# Substitutions in a minibinder against a DUF3106 domain-containing protein

The binder covered a broad, mostly helical surface of a DUF3106 domain-containing protein from an unclassified Arenimonas, where abundant arginines and lysines surrounded aromatic residues and methionines.

Target sequence: MRNYIFSLLFILAAGSGMAQATEGAIAWNSLSPAEQQTLQPMKEKWAAMPPERQARLRENAKRWSAMTPEQQNRIKQNRERWQAMTPQQRQKMQQRQQRFREMTPEQRQRMKKAFTRYREMDPEQQQALREKFRSMTPEQRRELRERRRRVD

Starting binder, an acidic design of 89 residues: DDDEELFDEFYDEFFEDDDEDDIKIFNIVMEAYKKLKDLDDEEKFEYLIELVEKYPTDIVIDVLLLLPVLFPENKDLIEQIIEIAKEFS

A model of the two together, with the target as the first chain:
């Protein structure tokens, strides 16, 4: 699903440009050996990508090649935990990503305002807010959600 | 209270479950948002790559997916960093 989310985002953007996207496409075999090695996991989907995504990936493959082997290895090692995730861990991550993807513009704006305001609070104010919510009963939380809907 | 209504969804997302990874994700997002405001494009790339190097991919991917939802000004760069974090060999 994580790869599906990115594919959907690119497909939606590319869907409006597919007829124009074949112009300017980068052939897989025109990539250098280093670019092909870096981009190998994407080889099977490469020809179907919009040209602007191909160009961006190629540019970033050059940046990857400029990293030290130690940097590259740290990034690859960090994936081991992600690749070894249990079905339950993957489901939690997928559900969060789904919630963010499905947010209405109004929900996104509310979340942005909350984040910005919380960030501007000093640590004591942040703690007080968290303690206030932690102390609320499930019924108090439900009542708060009902009030928000009526104001909306 | 206006703060209560504003923070209802925010609290549910980051603090209600008392999950250490959720709190970590939130703290990283707060620091990244603050840092990115002062950086030029090349410096933003380097900073975001440092996050990818520092944190497990599952945590950093949630951070990177949340940033453009809240703060779209860096969306294109962040999508590029996600591709590096997940896919590059």
């Amino acid at each position: 699903m994580r790869n599906y989310i990115f594919s959907l985002l690119f497909i939606l953007a590319a869907g409006s440009g597919m007829a124009q996207a074949t112009e300017g496409a980068i052939a897989w075999n025109s990539l250098s050996p280093a670019e092909q090695q870096t981009l190998q996991p994407m080889k099977e989907k490469w020809a179907a990508m919009p040209p602007e995504r191909q160009a961006r990936l190629r540019e970033n493959a050059k940046r990857w090649s400029a990293m030290t082997p130690e940097q590259q290895n740290r990034i690859k090692q960090n994936r081991e935990r992600w690749q070894a995730m249990t079905p339950q861990q993957r489901q939690k991550m997928q559900q969060r990503q789904q919630r963010f993807r499905e947010m209405t513009p109004e929900q996104r704006q509310r979340m942005k305002k909350a984040f910005t305001r919380y960030r501007e609070m000093d640590p004591e104010q942040q703690q007080a807010l968290r303690e206030k919510f932690r102390s609320m009963t499930p019924e108090q939380r439900r009542e708060l959600r009902e009030r928000r809907r009526r104001v909306d | 209270d206006d703060d209560e209504e504003l923070f209802d969804e925010f609290y549910d997302e980051f603090f209600e479950d008392d999950d250490e990874d959720d709190i970590k994700i939130f703290n990283i997002v707060m620091e990244a948002y603050k840092k990115l405001k002062d950086l030029d494009d090349e410096e933003k790339f380097e900073y975001l790559i440092e996050l990818v190097e520092k944190y497990p991919t599952d945590i950093v991917i949630d951070v990177l997916l949340l940033l453009p939802v809240l703060f779209p000004e860096n969306k294109d760069l962040i999508e590029q960093i996600i591709e590096i974090a997940k896919e590059f060999s």

All structures and effects on binding were computed, and none was measured. Each variant was made from the running best, initially the starting design, and compared with it.

## E5D+F7Y

The E5D+F7Y variant was predicted to bind the target worse. In helix 1, binder E5 had paired with target R147, a salt bridge the shorter aspartate lacked. Binder F7 had nestled among target A114, R117, Y118, M121, L129 and F133. Tyrosine retained L129 and F133 and reached M136 as the binder shifted. Its hydroxyl may have suited this largely nonpolar site poorly, although either substitution could have been responsible.

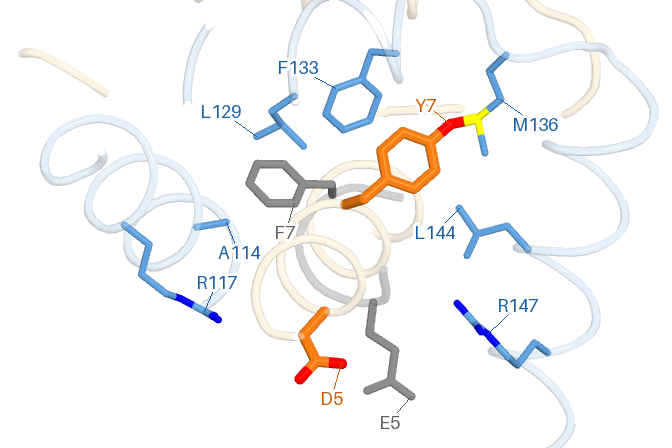
F7Y and E5D near target A114, L129, F133 and R147, with old side chains gray, new ones orange and target residues blue. Throughout, dashed lines are the polar contacts of just the one model drawn; the description keeps to bonds found in a majority of the models.

## D58N+I84V

Once D58N+I84V was in the sequence, predicted affinity was far lower. Neutralizing binder D58 in helix 4 removed its salt bridge to target R81. In helix 5, valine still lay against target N60 and W64, but the backbone hydrogen bond to target R79 disappeared and the binder moved. Either loss may have loosened this region.

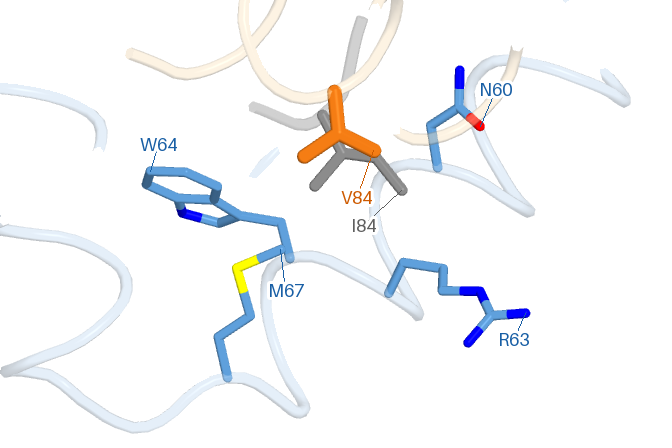
I84V beside target N60, R63, W64 and M67.

## E53D+Y55W

With E53D+Y55W installed, the design was modelled as an inferior binder. Shortening binder E53 in helix 3 preserved its salt bridge to target R74 but gave up Q71, I75 and N78. In the adjoining loop, tryptophan lost the backbone hydrogen bond that binder Y55 had made to target N78, and the pose changed.

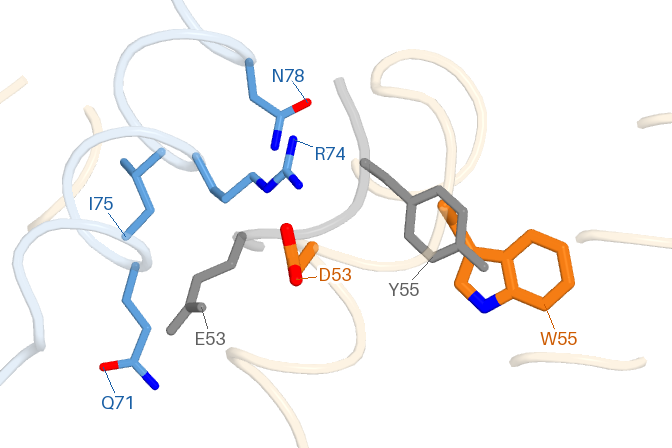
E53D and Y55W near target Q71, R74, I75 and N78.

## D8M+P56N

The D8M+P56N variant was expected to bind less well. Binder D8 in helix 1 had paired with target R141 and R148, whereas methionine lay against target L129, K132, F133 and L144 in a shifted complex. The loop substitution P56N lost contact with target R81. The added nonpolar packing apparently did not make up for these losses.

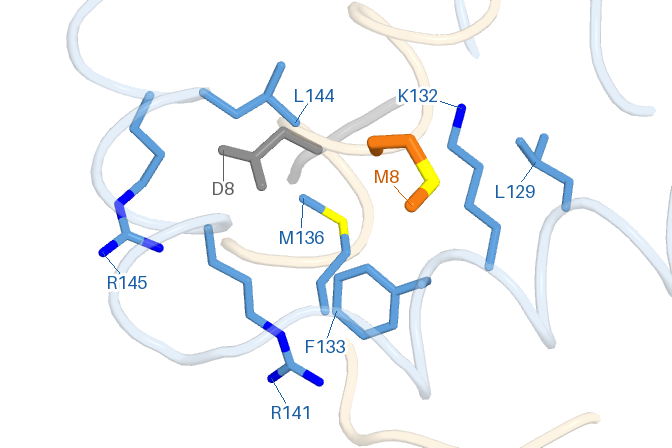
D8M among target L129, K132, F133, R141 and L144.

## Y33L+E53R

Once Y33L+E53R was introduced, computed affinity fell. Binder Y33 in helix 2 had rested on target F115 and R119, while leucine only grazed R119. In the altered pose, arginine at binder position 53 lost target Q71, I75 and N78 and lay against R74, plausibly replacing attraction with repulsion.

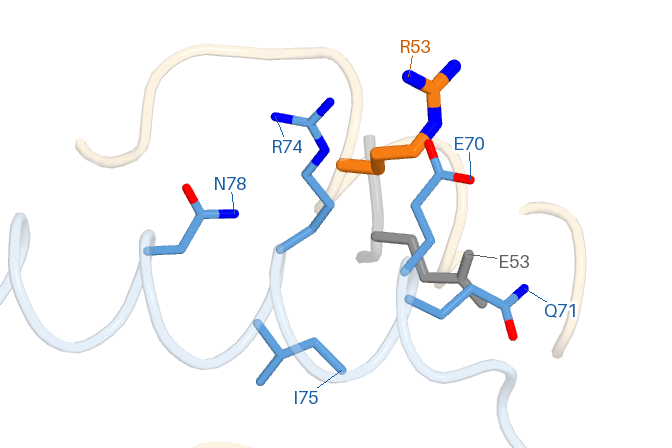
E53R near target Q71, R74, I75 and N78.

## K24E+N27L

With K24E+N27L installed, the design was predicted to be a superior binder and became the running best. Neither helix 2 position had previously held a stable contact. Glutamate now formed a salt bridge with target R134, and leucine packed against target R130 and R134. Arginine offers both a charged tip and a nonpolar stem, so both substitutions may have helped.

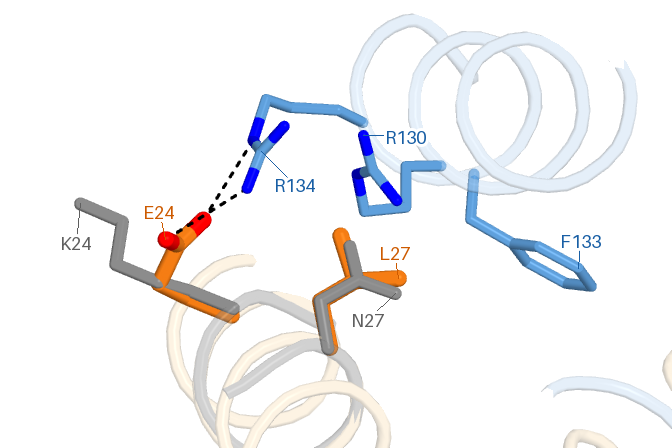
N27L and K24E near target R130, F133 and R134, with the old binder overlaid on the new pose.

## E16Y+E53Q

The E16Y+E53Q variant was predicted to bind about as well as the running best and was not retained. Binder loop residue E16 had only brushed target R99, whereas tyrosine packed there and hydrogen-bonded to target Q107. Glutamine at binder position 53 kept target Q71, I75 and N78 and exchanged the R74 salt bridge for a hydrogen bond. Beside the aspartate and arginine variants, this suggested that glutamate's length and polarity mattered more than its charge.

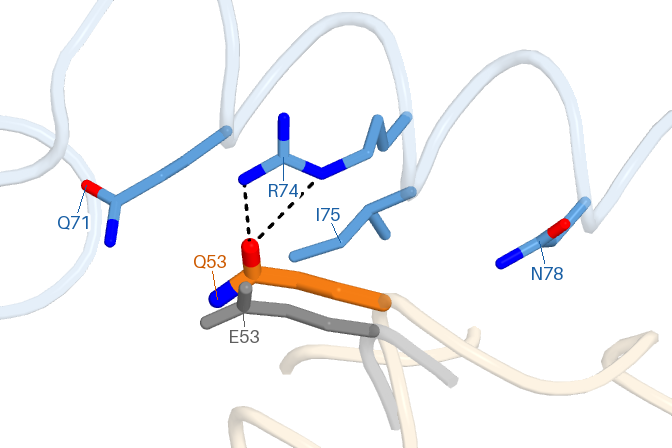
E53Q beside target Q71, R74, I75 and N78.

## D12L+K54T

Once D12L+K54T was in the sequence, modelled affinity was essentially unchanged, and the running best stood. Leucine in helix 1 lay against target R145 and R148, as aspartate had, and added L144. Binder position 54 in helix 3 scarcely reached target N78 with either side chain.

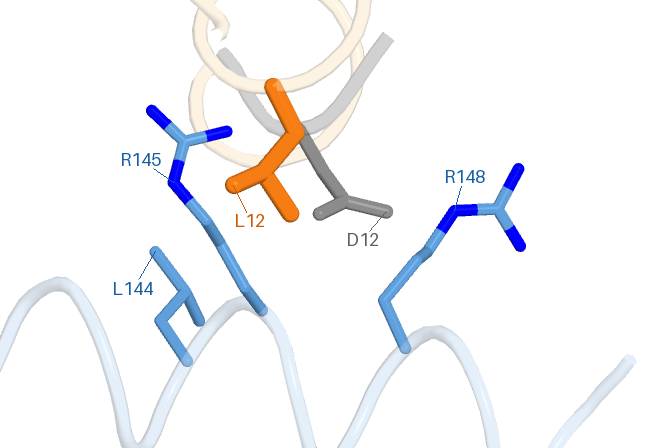
D12L beside target L144, R145 and R148.

## Y55N+E87L

With Y55N+E87L installed, the design was computed to be a roughly equivalent binder and was set aside. The backbone hydrogen bond at binder position 55 moved from target N78 to R74, suggesting that tyrosine was dispensable. Leucine in helix 5 preserved glutamate's packing against target M42.

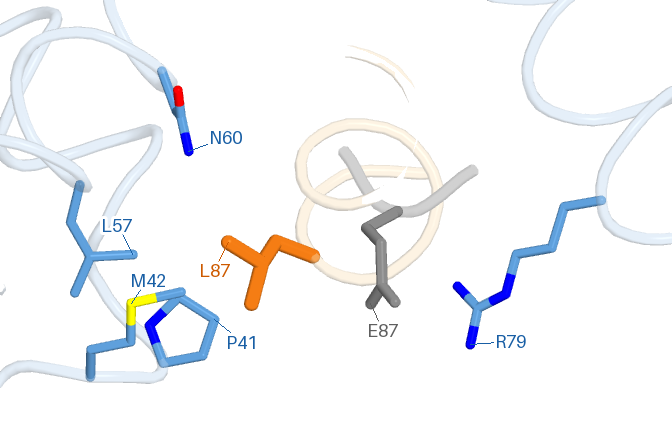
E87L near target P41, M42 and L57.

## F15K+E31R

The F15K+E31R variant was predicted to bind far worse. In the running best, binder E31 in helix 2 had hydrogen-bonded to target Y118 and paired with R130. Arginine lost both interactions and put positive charge beside R130, and the binder shifted. Binder loop position 15 made only marginal contact before and after, so the charge reversal was the likelier cause, though it was not tested alone.

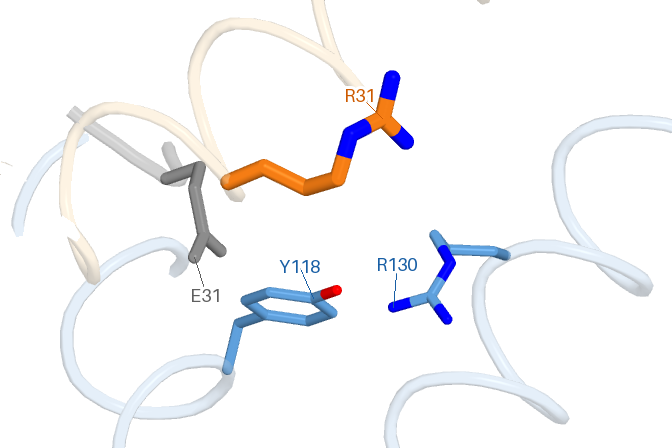
E31R beside target Y118 and R130.

## V29M+L70I

Once V29M+L70I was introduced, expected affinity stayed about level, and neither substitution was kept. Both positions, in binder helices 2 and 4, still touched target F115, and isoleucine retained target M111 while losing K112. This patch appeared to tolerate modest changes in nonpolar shape.

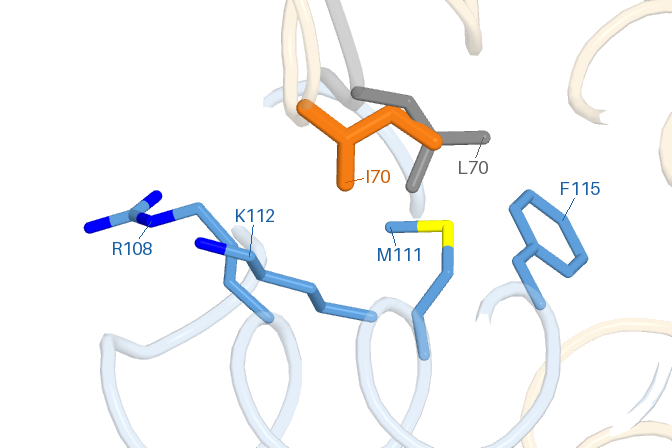
L70I near target R108, M111, K112 and F115.

## D8T+F45L

With D8T+F45L installed, the design was modelled as a poorer binder. Threonine kept contact with target L144 but lacked the salt bridges that binder D8 had by then formed with target K132 and R148. In helix 3, leucine hardly reached target R63, where phenylalanine had packed. Both variants replacing D8 thus fared worse, consistent with a role for its charge, although each carried another substitution.

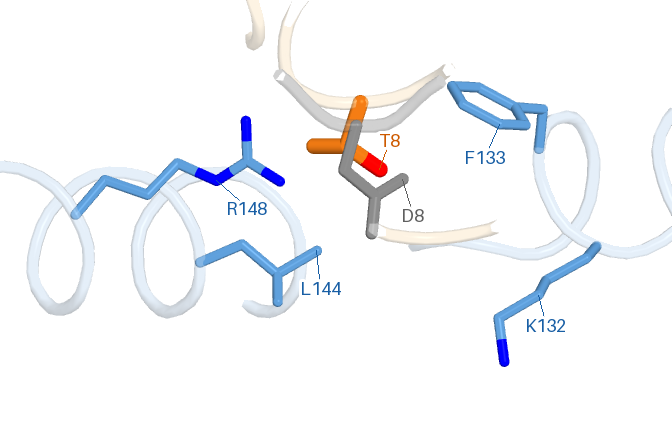
D8T near target K132, L144 and R148.

## E46D+P68S

The E46D+P68S variant was predicted to bind better and became the running best. Neither position, in binder helices 3 and 4, made lasting contact with the target before or after, so direct contacts did not explain the gain. Elsewhere, binder F14 gained packing against target M111, and binder D38 paired with target R119. Removing a helical proline may have let the backbone adjust.

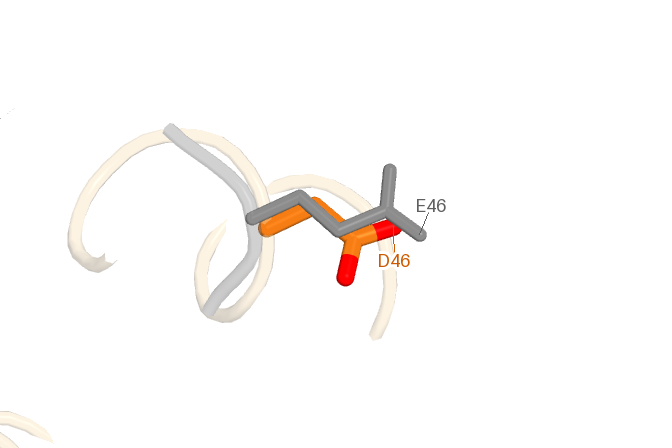
E46D, with no target residue close enough to be drawn.

## Y11W+E16F

Once Y11W+E16F was in the sequence, predicted affinity was about the same, and the running best stood. Tryptophan in helix 1 stayed against target R141 without tyrosine's hydrogen bond. Phenylalanine stayed against target R99 without the salt bridge binder E16 had acquired. Aromatic packing on arginine may have offset the lost polar contacts.

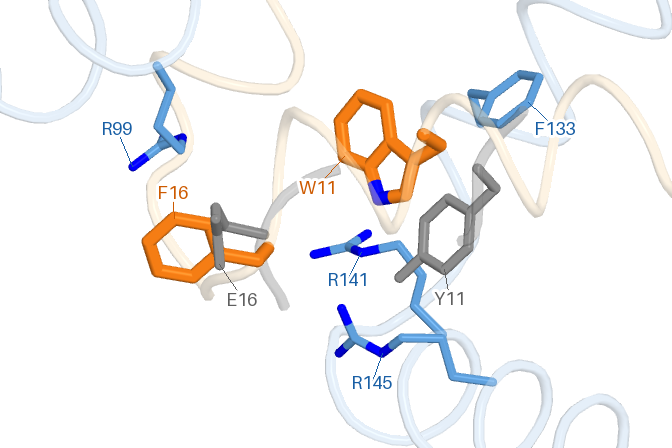
Y11W and E16F near target R99, F133, R141 and R145.

## E16K+L27V

With E16K+L27V installed, the design was computed to be a comparable binder and was not retained. Lysine still touched target R99 but formed no salt bridge, again suggesting that binder position 16 was permissive. Valine at binder position 27 kept target R130 and R134 while losing F133.

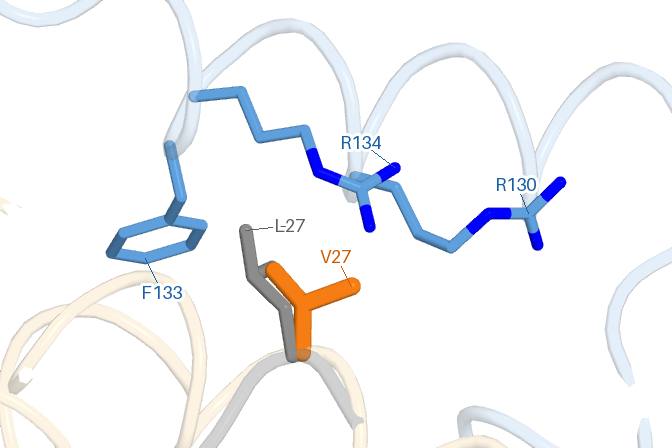
L27V beside target R130, F133 and R134.

## K24E+N27L+E46D+P68S

The best design overall carried these substitutions and was predicted to bind better than the start, with a confidently modelled interface.

Final sequence: DDDEELFDEFYDEFFEDDDEDDIEIFLIVMEAYKKLKDLDDEEKFDYLIELVEKYPTDIVIDVLLLLSVLFPENKDLIEQIIEIAKEFS

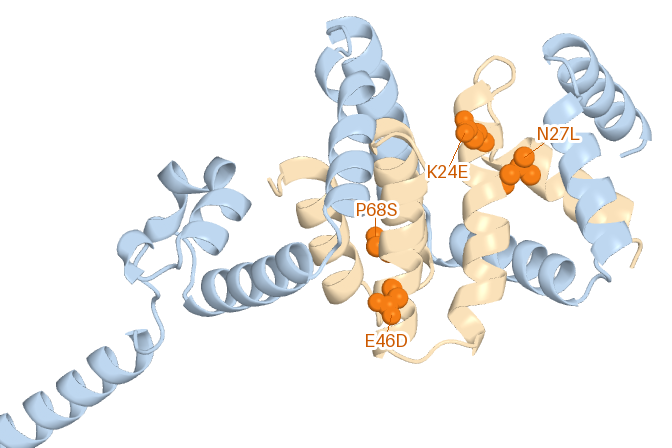
The whole final complex, with the target pale blue, the binder pale orange and the side chains of K24E+N27L+E46D+P68S as orange spheres.

The predictions favored nonpolar anchors surrounded by acids. Binder F7, F10 and M30 covered the target patch around F115, Y118 and F133, while binder F88 sat among target L39, M42, L57 and W64. Of these anchors, only F7 was varied. An acid at binder position 24 together with an aliphatic residue at 27 was also favored, as was the indirectly acting pair D46 and S68.

Because substitutions came in pairs, preferences at single positions remained inferences. The predictions supported acids at binder positions 8, 31 and 58, facing target K132, R130 and R81 respectively, and glutamate or glutamine at 53. Binder positions 12, 16, 54 and 87 tolerated quite different side chains. The changes to avoid were those seen in variants with weaker predicted binding: placing positive charge beside target R74 or R130, removing the acids at binder positions 8, 31 or 58, adding a hydroxyl to binder F7, and shrinking binder Y33, F45, E53 or I84.